Mutating a nanobody against ferrous iron transport protein A

The target is ferrous iron transport protein A from Actinomycetes: MNTVLNRRRPQEGGSTQVDGSRSLGQLSVGDQGTVSGLKPGIEPRLARRLIDLGFGTGTRVEVVRRAPLGDPCIYRVCGYEIALRSEQTRLITIQPDA

The starting nanobody, numbered sequentially along its chain, is: QVQLQESGGGLVQAGGSLRLSCAASGQTDSIYQMGWFRQAPGKEREFVALIIWRSGDTYYADSVQGRFTISRDNAETTVYLQMNSLKPEDTAVYYCAADTFDIIILGPLYDYWGQGTQVTVSS

Co-folded model of the target and the binder:
Amino acid sequence: MNTVLNRRRPQEGGSTQVDGSRSLGQLSVGDQGTVSGLKPGIEPRLARRLIDLGFGTGTRVEVVRRAPLGDPCIYRVCGYEIALRSEQTRLITIQPDA
Amino acid sequence: QVQLQESGGGLVQAGGSLRLSCAASGQTDSIYQMGWFRQAPGKEREFVALIIWRSGDTYYADSVQGRFTISRDNAETTVYLQMNSLKPEDTAVYYCAADTFDIIILGPLYDYWGQGTQVTVSS
């Protein structure tokens, strides 16, 4: 276990992608994905706001960068940028690109 | 409902300073962030600065960093924009905006807006 080759990723078939959606917060800077929905049980007013900001099903999202101070992460959606914290990004499900 | 009223705009010579104020009224306890945007003739409304109400954290557009300072008065739910070293390019209508969700918005997608105050910087 000290030496793991090419596995820094072992994440081969064990990733949650096999079951469908992953959260937006699981993407790395430079990745893109398509919003597949919002987490069940999300507070309705927050859900509406996220959809109004562009996080509706079918919308493309790009991970642009982390803020210089480490909080939050910046995403591009619908031609503008939104900074979201991890507690928010875990509520947005996406289908990542390859 | 939140209502916003800007004040402090006017004509100033390049290199000068101006301080804008924005007073919020109504359901002000719900405000998460307040910010300033500006719109020059023929251009889109652009982000200038914002402050997160509870933490006091601030964010600035690159074009004003180091020259403008956003601040707040907790007791009166008022935000200020101190504008120093003004340039003719800063000429615009400045809008105060407020939003109630705990999502930091660097674009003009705020729920509440003031009517704007004109700032004109002459050379």

All structures and binding effects here are model predictions, so experiments might show something different.

The first round tests D102V in the nanobody's CDR3 loop, and the variant is predicted to bind more weakly. In the parent sequence, D102 forms a salt bridge with target R85 and backbone hydrogen bonds with target R85 and Q88. Valine has no charge to pair with arginine, which probably contributes to the loss, although the variant cannot be placed reliably on the target.

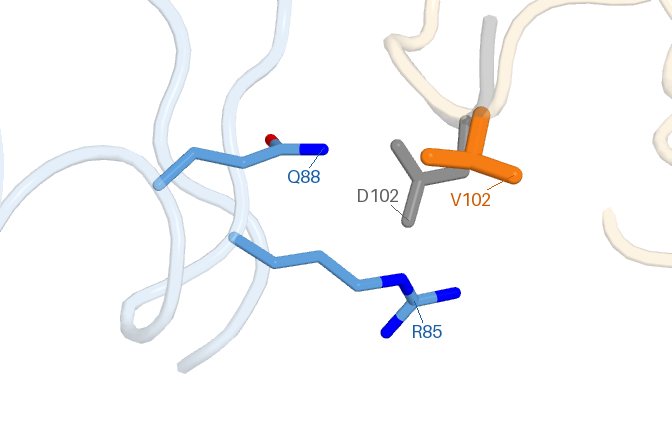
D102V, with the old side chain in gray, the new one in orange and target R85 and Q88 in blue. The close-ups each come from a single predicted structure, whose polar contacts are dashed; the text counts only contacts that most of the models share.

D111W, also in CDR3, is predicted to diminish binding. The aspartate makes a salt bridge with target R49, and tryptophan replaces it with a large, neutral ring system. The new binding geometry is uncertain, so either the lost charge or the added bulk could be responsible. D111 stays.

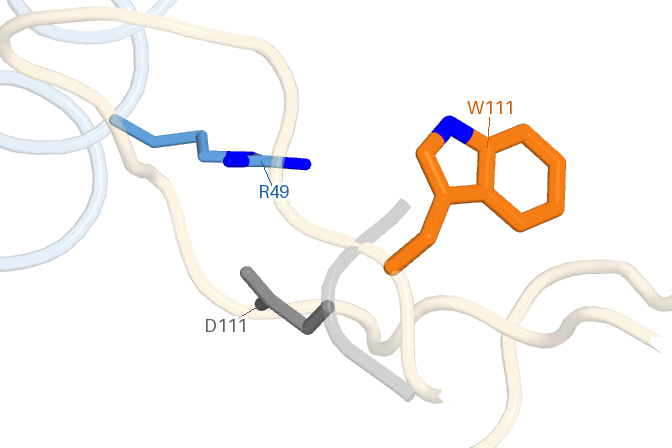
D111W laid onto the parent's pose, with target R49.

With Y110R, the nanobody is again predicted to bind more weakly. Y110 of CDR3 only grazes target R49, and no dependable arrangement emerges for the mutant. An arginine might be unwelcome beside another arginine, but so marginal a contact does not explain the result. The parent sequence is unchanged.

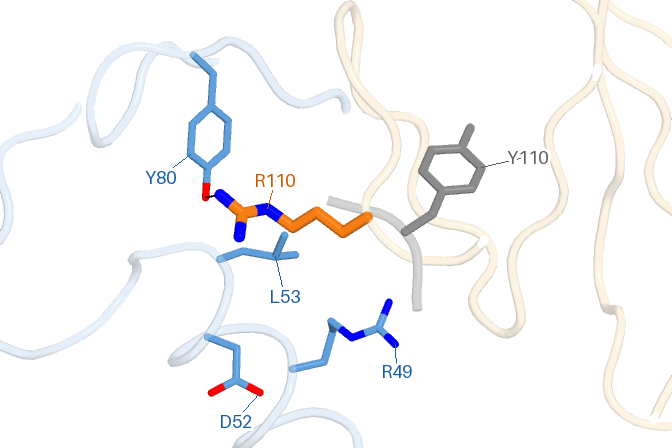
Y110R with target R49, D52, L53 and Y80.

The next round, F101E, lowers predicted binding and is dropped. The CDR3 phenylalanine lies against target R45 and R49, while the glutamate variant has no well-defined fit. An acid might seem a natural partner for arginines, but their flat guanidinium groups and long hydrocarbon stems also make good surfaces for an aromatic ring. That packing appears to matter more here than added charge.

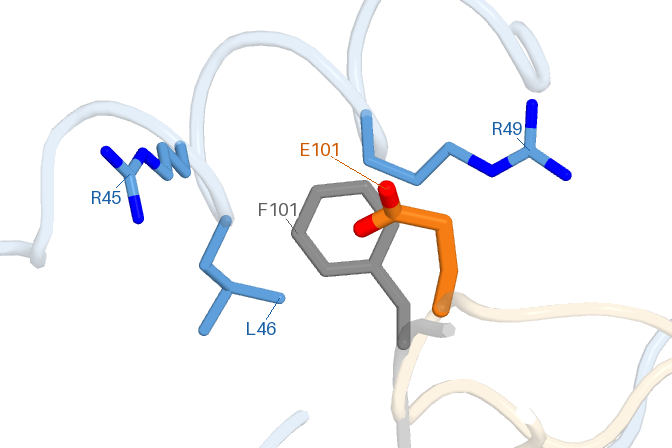
F101E with target R45, L46 and R49.

D102E leaves predicted binding about the same. Glutamate keeps the negative charge that D102 presents to target R85, on a side chain one carbon longer. Set beside the valine result, this suggests that the charge is useful, though the modelled complex is too uncertain to confirm that the salt bridge survives. The parent sequence keeps D102.

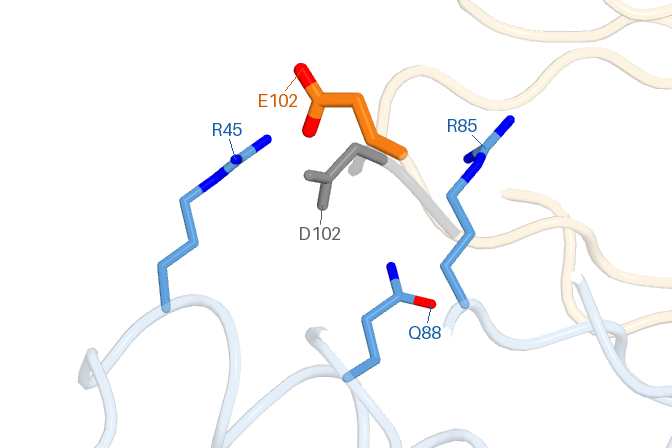
D102E with target R45, R85 and Q88.

Weaker binding is predicted for I103M. This CDR3 isoleucine nestles against target L50 and L53, in a helix, and L84, in a strand. Methionine is also hydrophobic, but it is unbranched and more flexible, so it may fill the space less snugly. Its own contacts cannot be assigned with confidence, and isoleucine is retained.

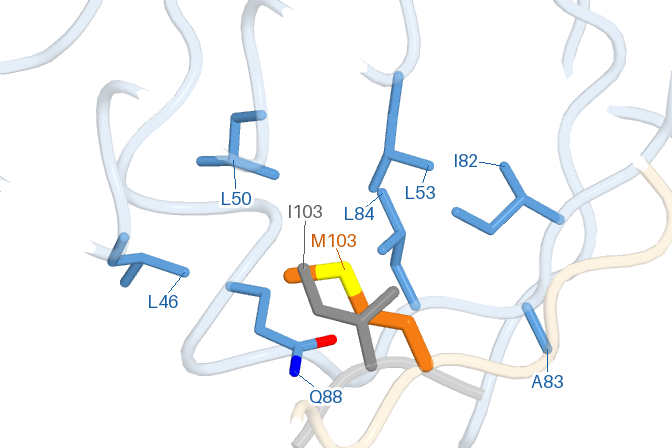
I103M among target residues including L50, L53, I82 and L84.

D99W is predicted to diminish binding. Like D111, D99 of CDR3 forms a salt bridge with target R49. Tryptophan cannot make that ion pair and needs far more room, either of which could explain why the variant finds no convincing position on the target. It is not carried forward.

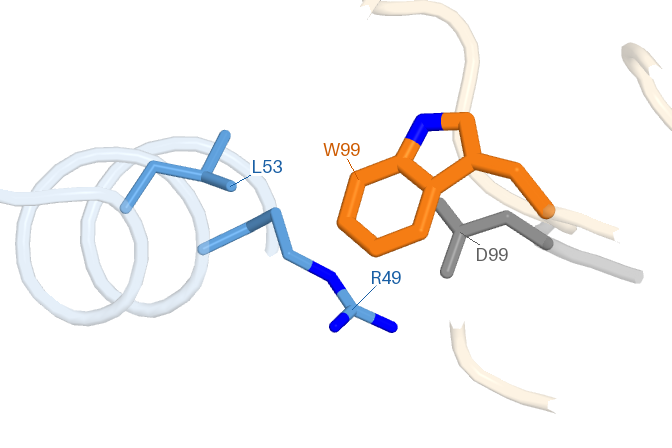
D99W with target R49 and L53.

The Y110S variant is predicted to bind more weakly and is set aside. It gives no trustworthy structure to compare with the tyrosine's faint contact with target R49. Since both a small neutral residue and a long positive one fare worse, repulsion cannot be the whole story. The tyrosine may help support CDR3 itself, but the target contacts leave this open.

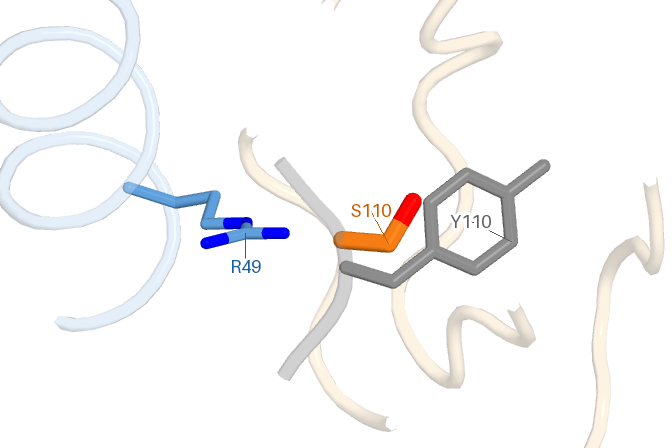
Y110S with target R49.

For L109W, the prediction is weaker binding. L109 in CDR3 rests on target L53 and Y80 and makes a backbone hydrogen bond to target R49. Tryptophan offers more hydrophobic surface but may be too large for this spot, and its placement is unresolved. The starting nanobody remains the parent sequence.

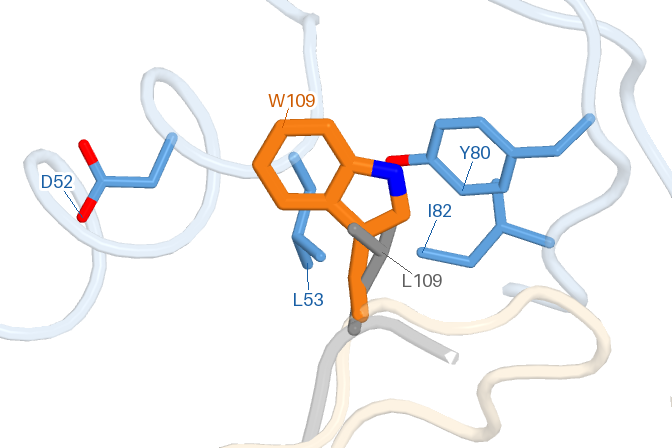
L109W with target D52, L53, Y80 and I82.

L109P is predicted to bind far more tightly. Proline keeps the same backbone hydrogen bond to target R49 and the same packing against target L53 and Y80, so its partners alone do not account for the gain. Because its ring restricts the backbone, proline may hold CDR3 in a shape suited to binding while still supplying a compact nonpolar surface. This variant becomes the parent sequence.

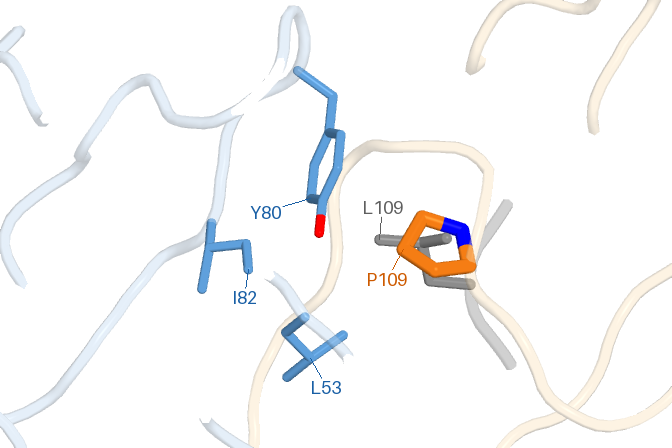
L109P with target L53, Y80 and I82.

On this new parent, Y32M in CDR1 is predicted to diminish binding. Y32 hydrogen-bonds to target R85 in the starting design but only brushes it in the current parent, and methionine makes no lasting contact with the target. Meanwhile, nanobody I103 shifts its packing from target L84 to I82. The tyrosine may therefore act indirectly, by influencing how CDR3 sits, and it is kept.

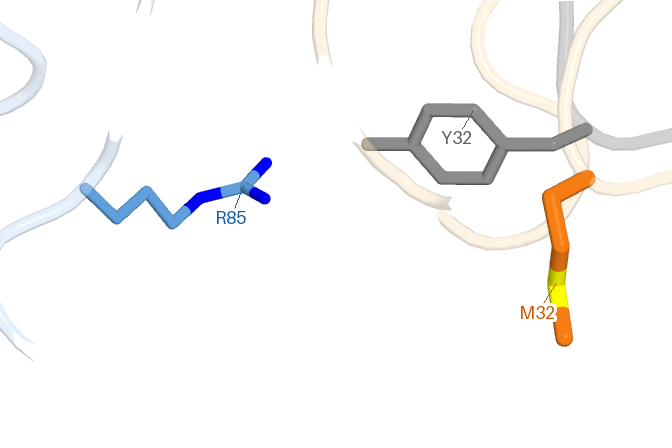
Y32M with target R85.

P109G is predicted to bind more weakly than the parent sequence. Glycine preserves the backbone hydrogen bond to target R49 but, lacking a side chain, gives up the contact with target L53 and Y80. It also frees the backbone. Both the lost packing and the extra flexibility are plausible costs, and proline stays.

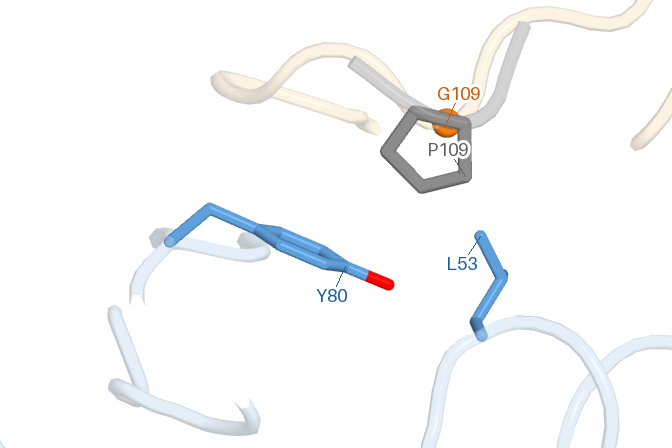
P109G with target L53 and Y80.

At the neighbouring CDR3 position, P108L is predicted to diminish binding sharply. P108 sits against target Y80, a type of pairing that is often favorable between proline and aromatic rings. With leucine, no reliable bound arrangement is found. Hydrophobicity alone seems insufficient, which points to a role for proline's shape or backbone restraint. The mutation is discarded.

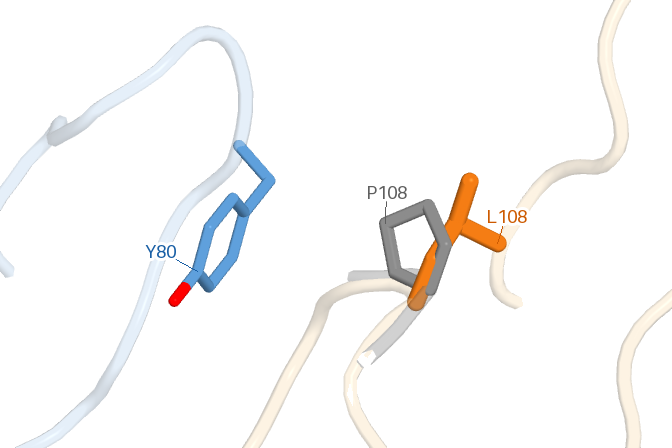
P108L with target Y80.

D111E is predicted to boost binding greatly. The aspartate's salt bridge with target R49 gives way to glutamate packing against the same arginine, and nanobody I103 gains contact with target I82. The longer side chain may let the loop settle more closely onto the hydrophobic surface while keeping a negative charge near R49, which tryptophan could not offer. The parent sequence now carries L109P/D111E.

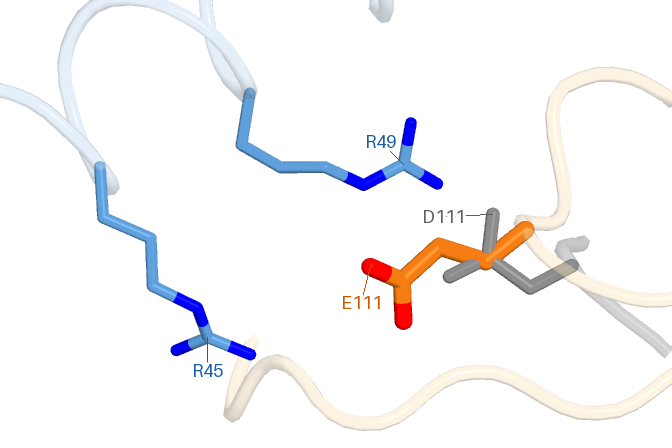
D111E with target R45 and R49.

The round with T100R yields a nanobody predicted to bind more weakly. T100 in CDR3 forms a hydrogen bond with target R45, whereas arginine brings a positive charge close to that positive residue. Trading a hydrogen bond for repulsion is the likely cause, and threonine is retained.

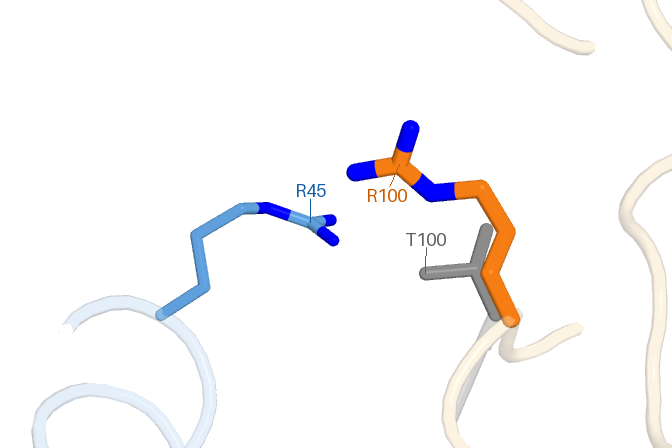
T100R with target R45.

D99W, now made on the L109P/D111E parent, is predicted to bind far more weakly. D99 still forms its salt bridge with target R49, and the tryptophan variant again lacks a credible fit. The penalty is larger than before, perhaps because R49 depends more on D99 once position 111 no longer forms an ion pair with it. D99 stays.

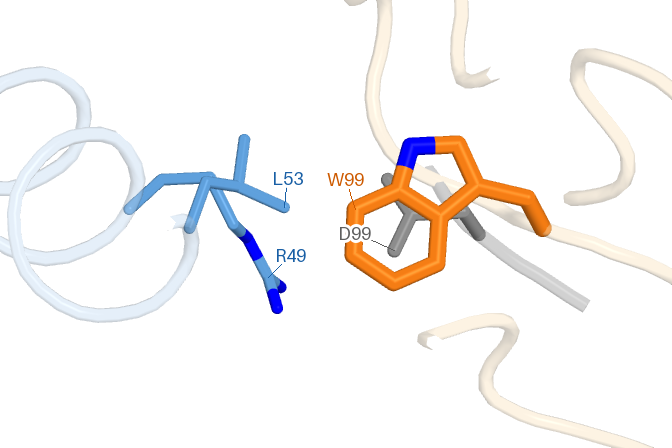
D99W with target R49 and L53.

Repeating P109G on the same parent is predicted to diminish binding. As before, the backbone hydrogen bond to target R49 persists while the packing against target L53 and Y80 disappears. Glutamate at 111 does not appear to make the proline dispensable, so the parent sequence stands.

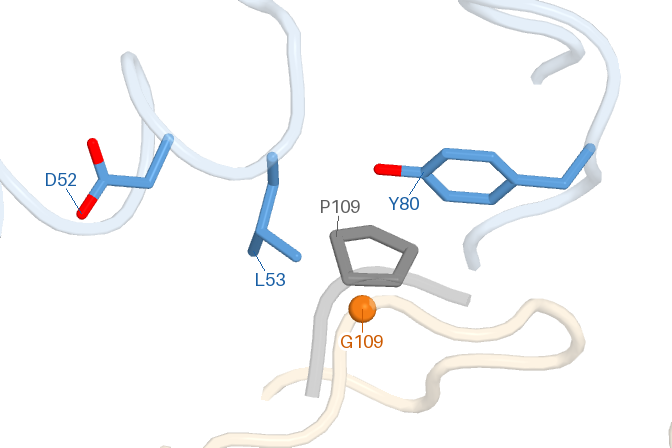
P109G with target D52, L53 and Y80.

The best design overall is L109P/D111E, which has a confidently modelled interface and is predicted to bind far more tightly than the starting nanobody: QVQLQESGGGLVQAGGSLRLSCAASGQTDSIYQMGWFRQAPGKEREFVALIIWRSGDTYYADSVQGRFTISRDNAETTVYLQMNSLKPEDTAVYYCAADTFDIIILGPPYEYWGQGTQVTVSS

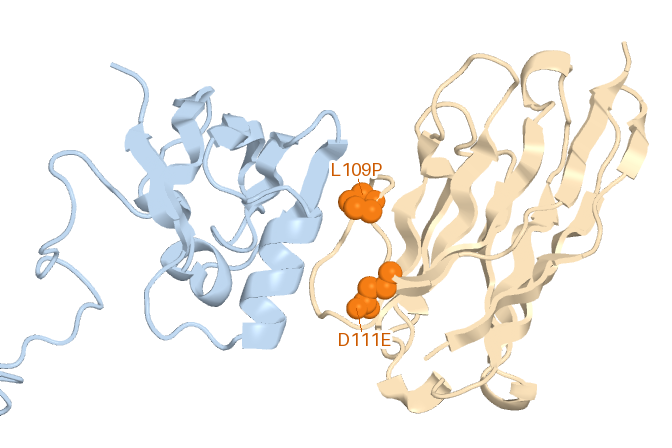
The whole final complex, with the target in pale blue, the nanobody in pale orange and the side chains of P109 and E111 as orange spheres.

The predictions favor a binder that meets this target through CDR3 and answers its arginines with a mix of acidic, polar and aromatic side chains. Target R49 is best served by aspartate at nanobody position 99 and glutamate at 111, and target R85 by an acid at 102, where aspartate and glutamate fare similarly. Threonine at 100 supplies a hydrogen bond to target R45, while position 101 favors an aromatic ring that lies against target R45, L46 and R49.

For the target's hydrophobic surface, the predictions favor compact, conformationally restricted side chains: isoleucine at 103 against target L53, I82 and L84, proline at 108 against target Y80, and proline at 109 against target L53 and Y80. Between them, nanobody I104 and L106 pair backbone to backbone with target strand residues A83 and E81, and I105 touches target L53, though no round tests these positions.

The changes to avoid, by these predictions, are tryptophan at 99, 109 or 111, a positive charge at 100, an acid at 101, loss of the acid at 102, and more flexible residues in place of I103 or either proline. Nanobody Y32 and Y110 are also best kept, even though they hardly contact the target.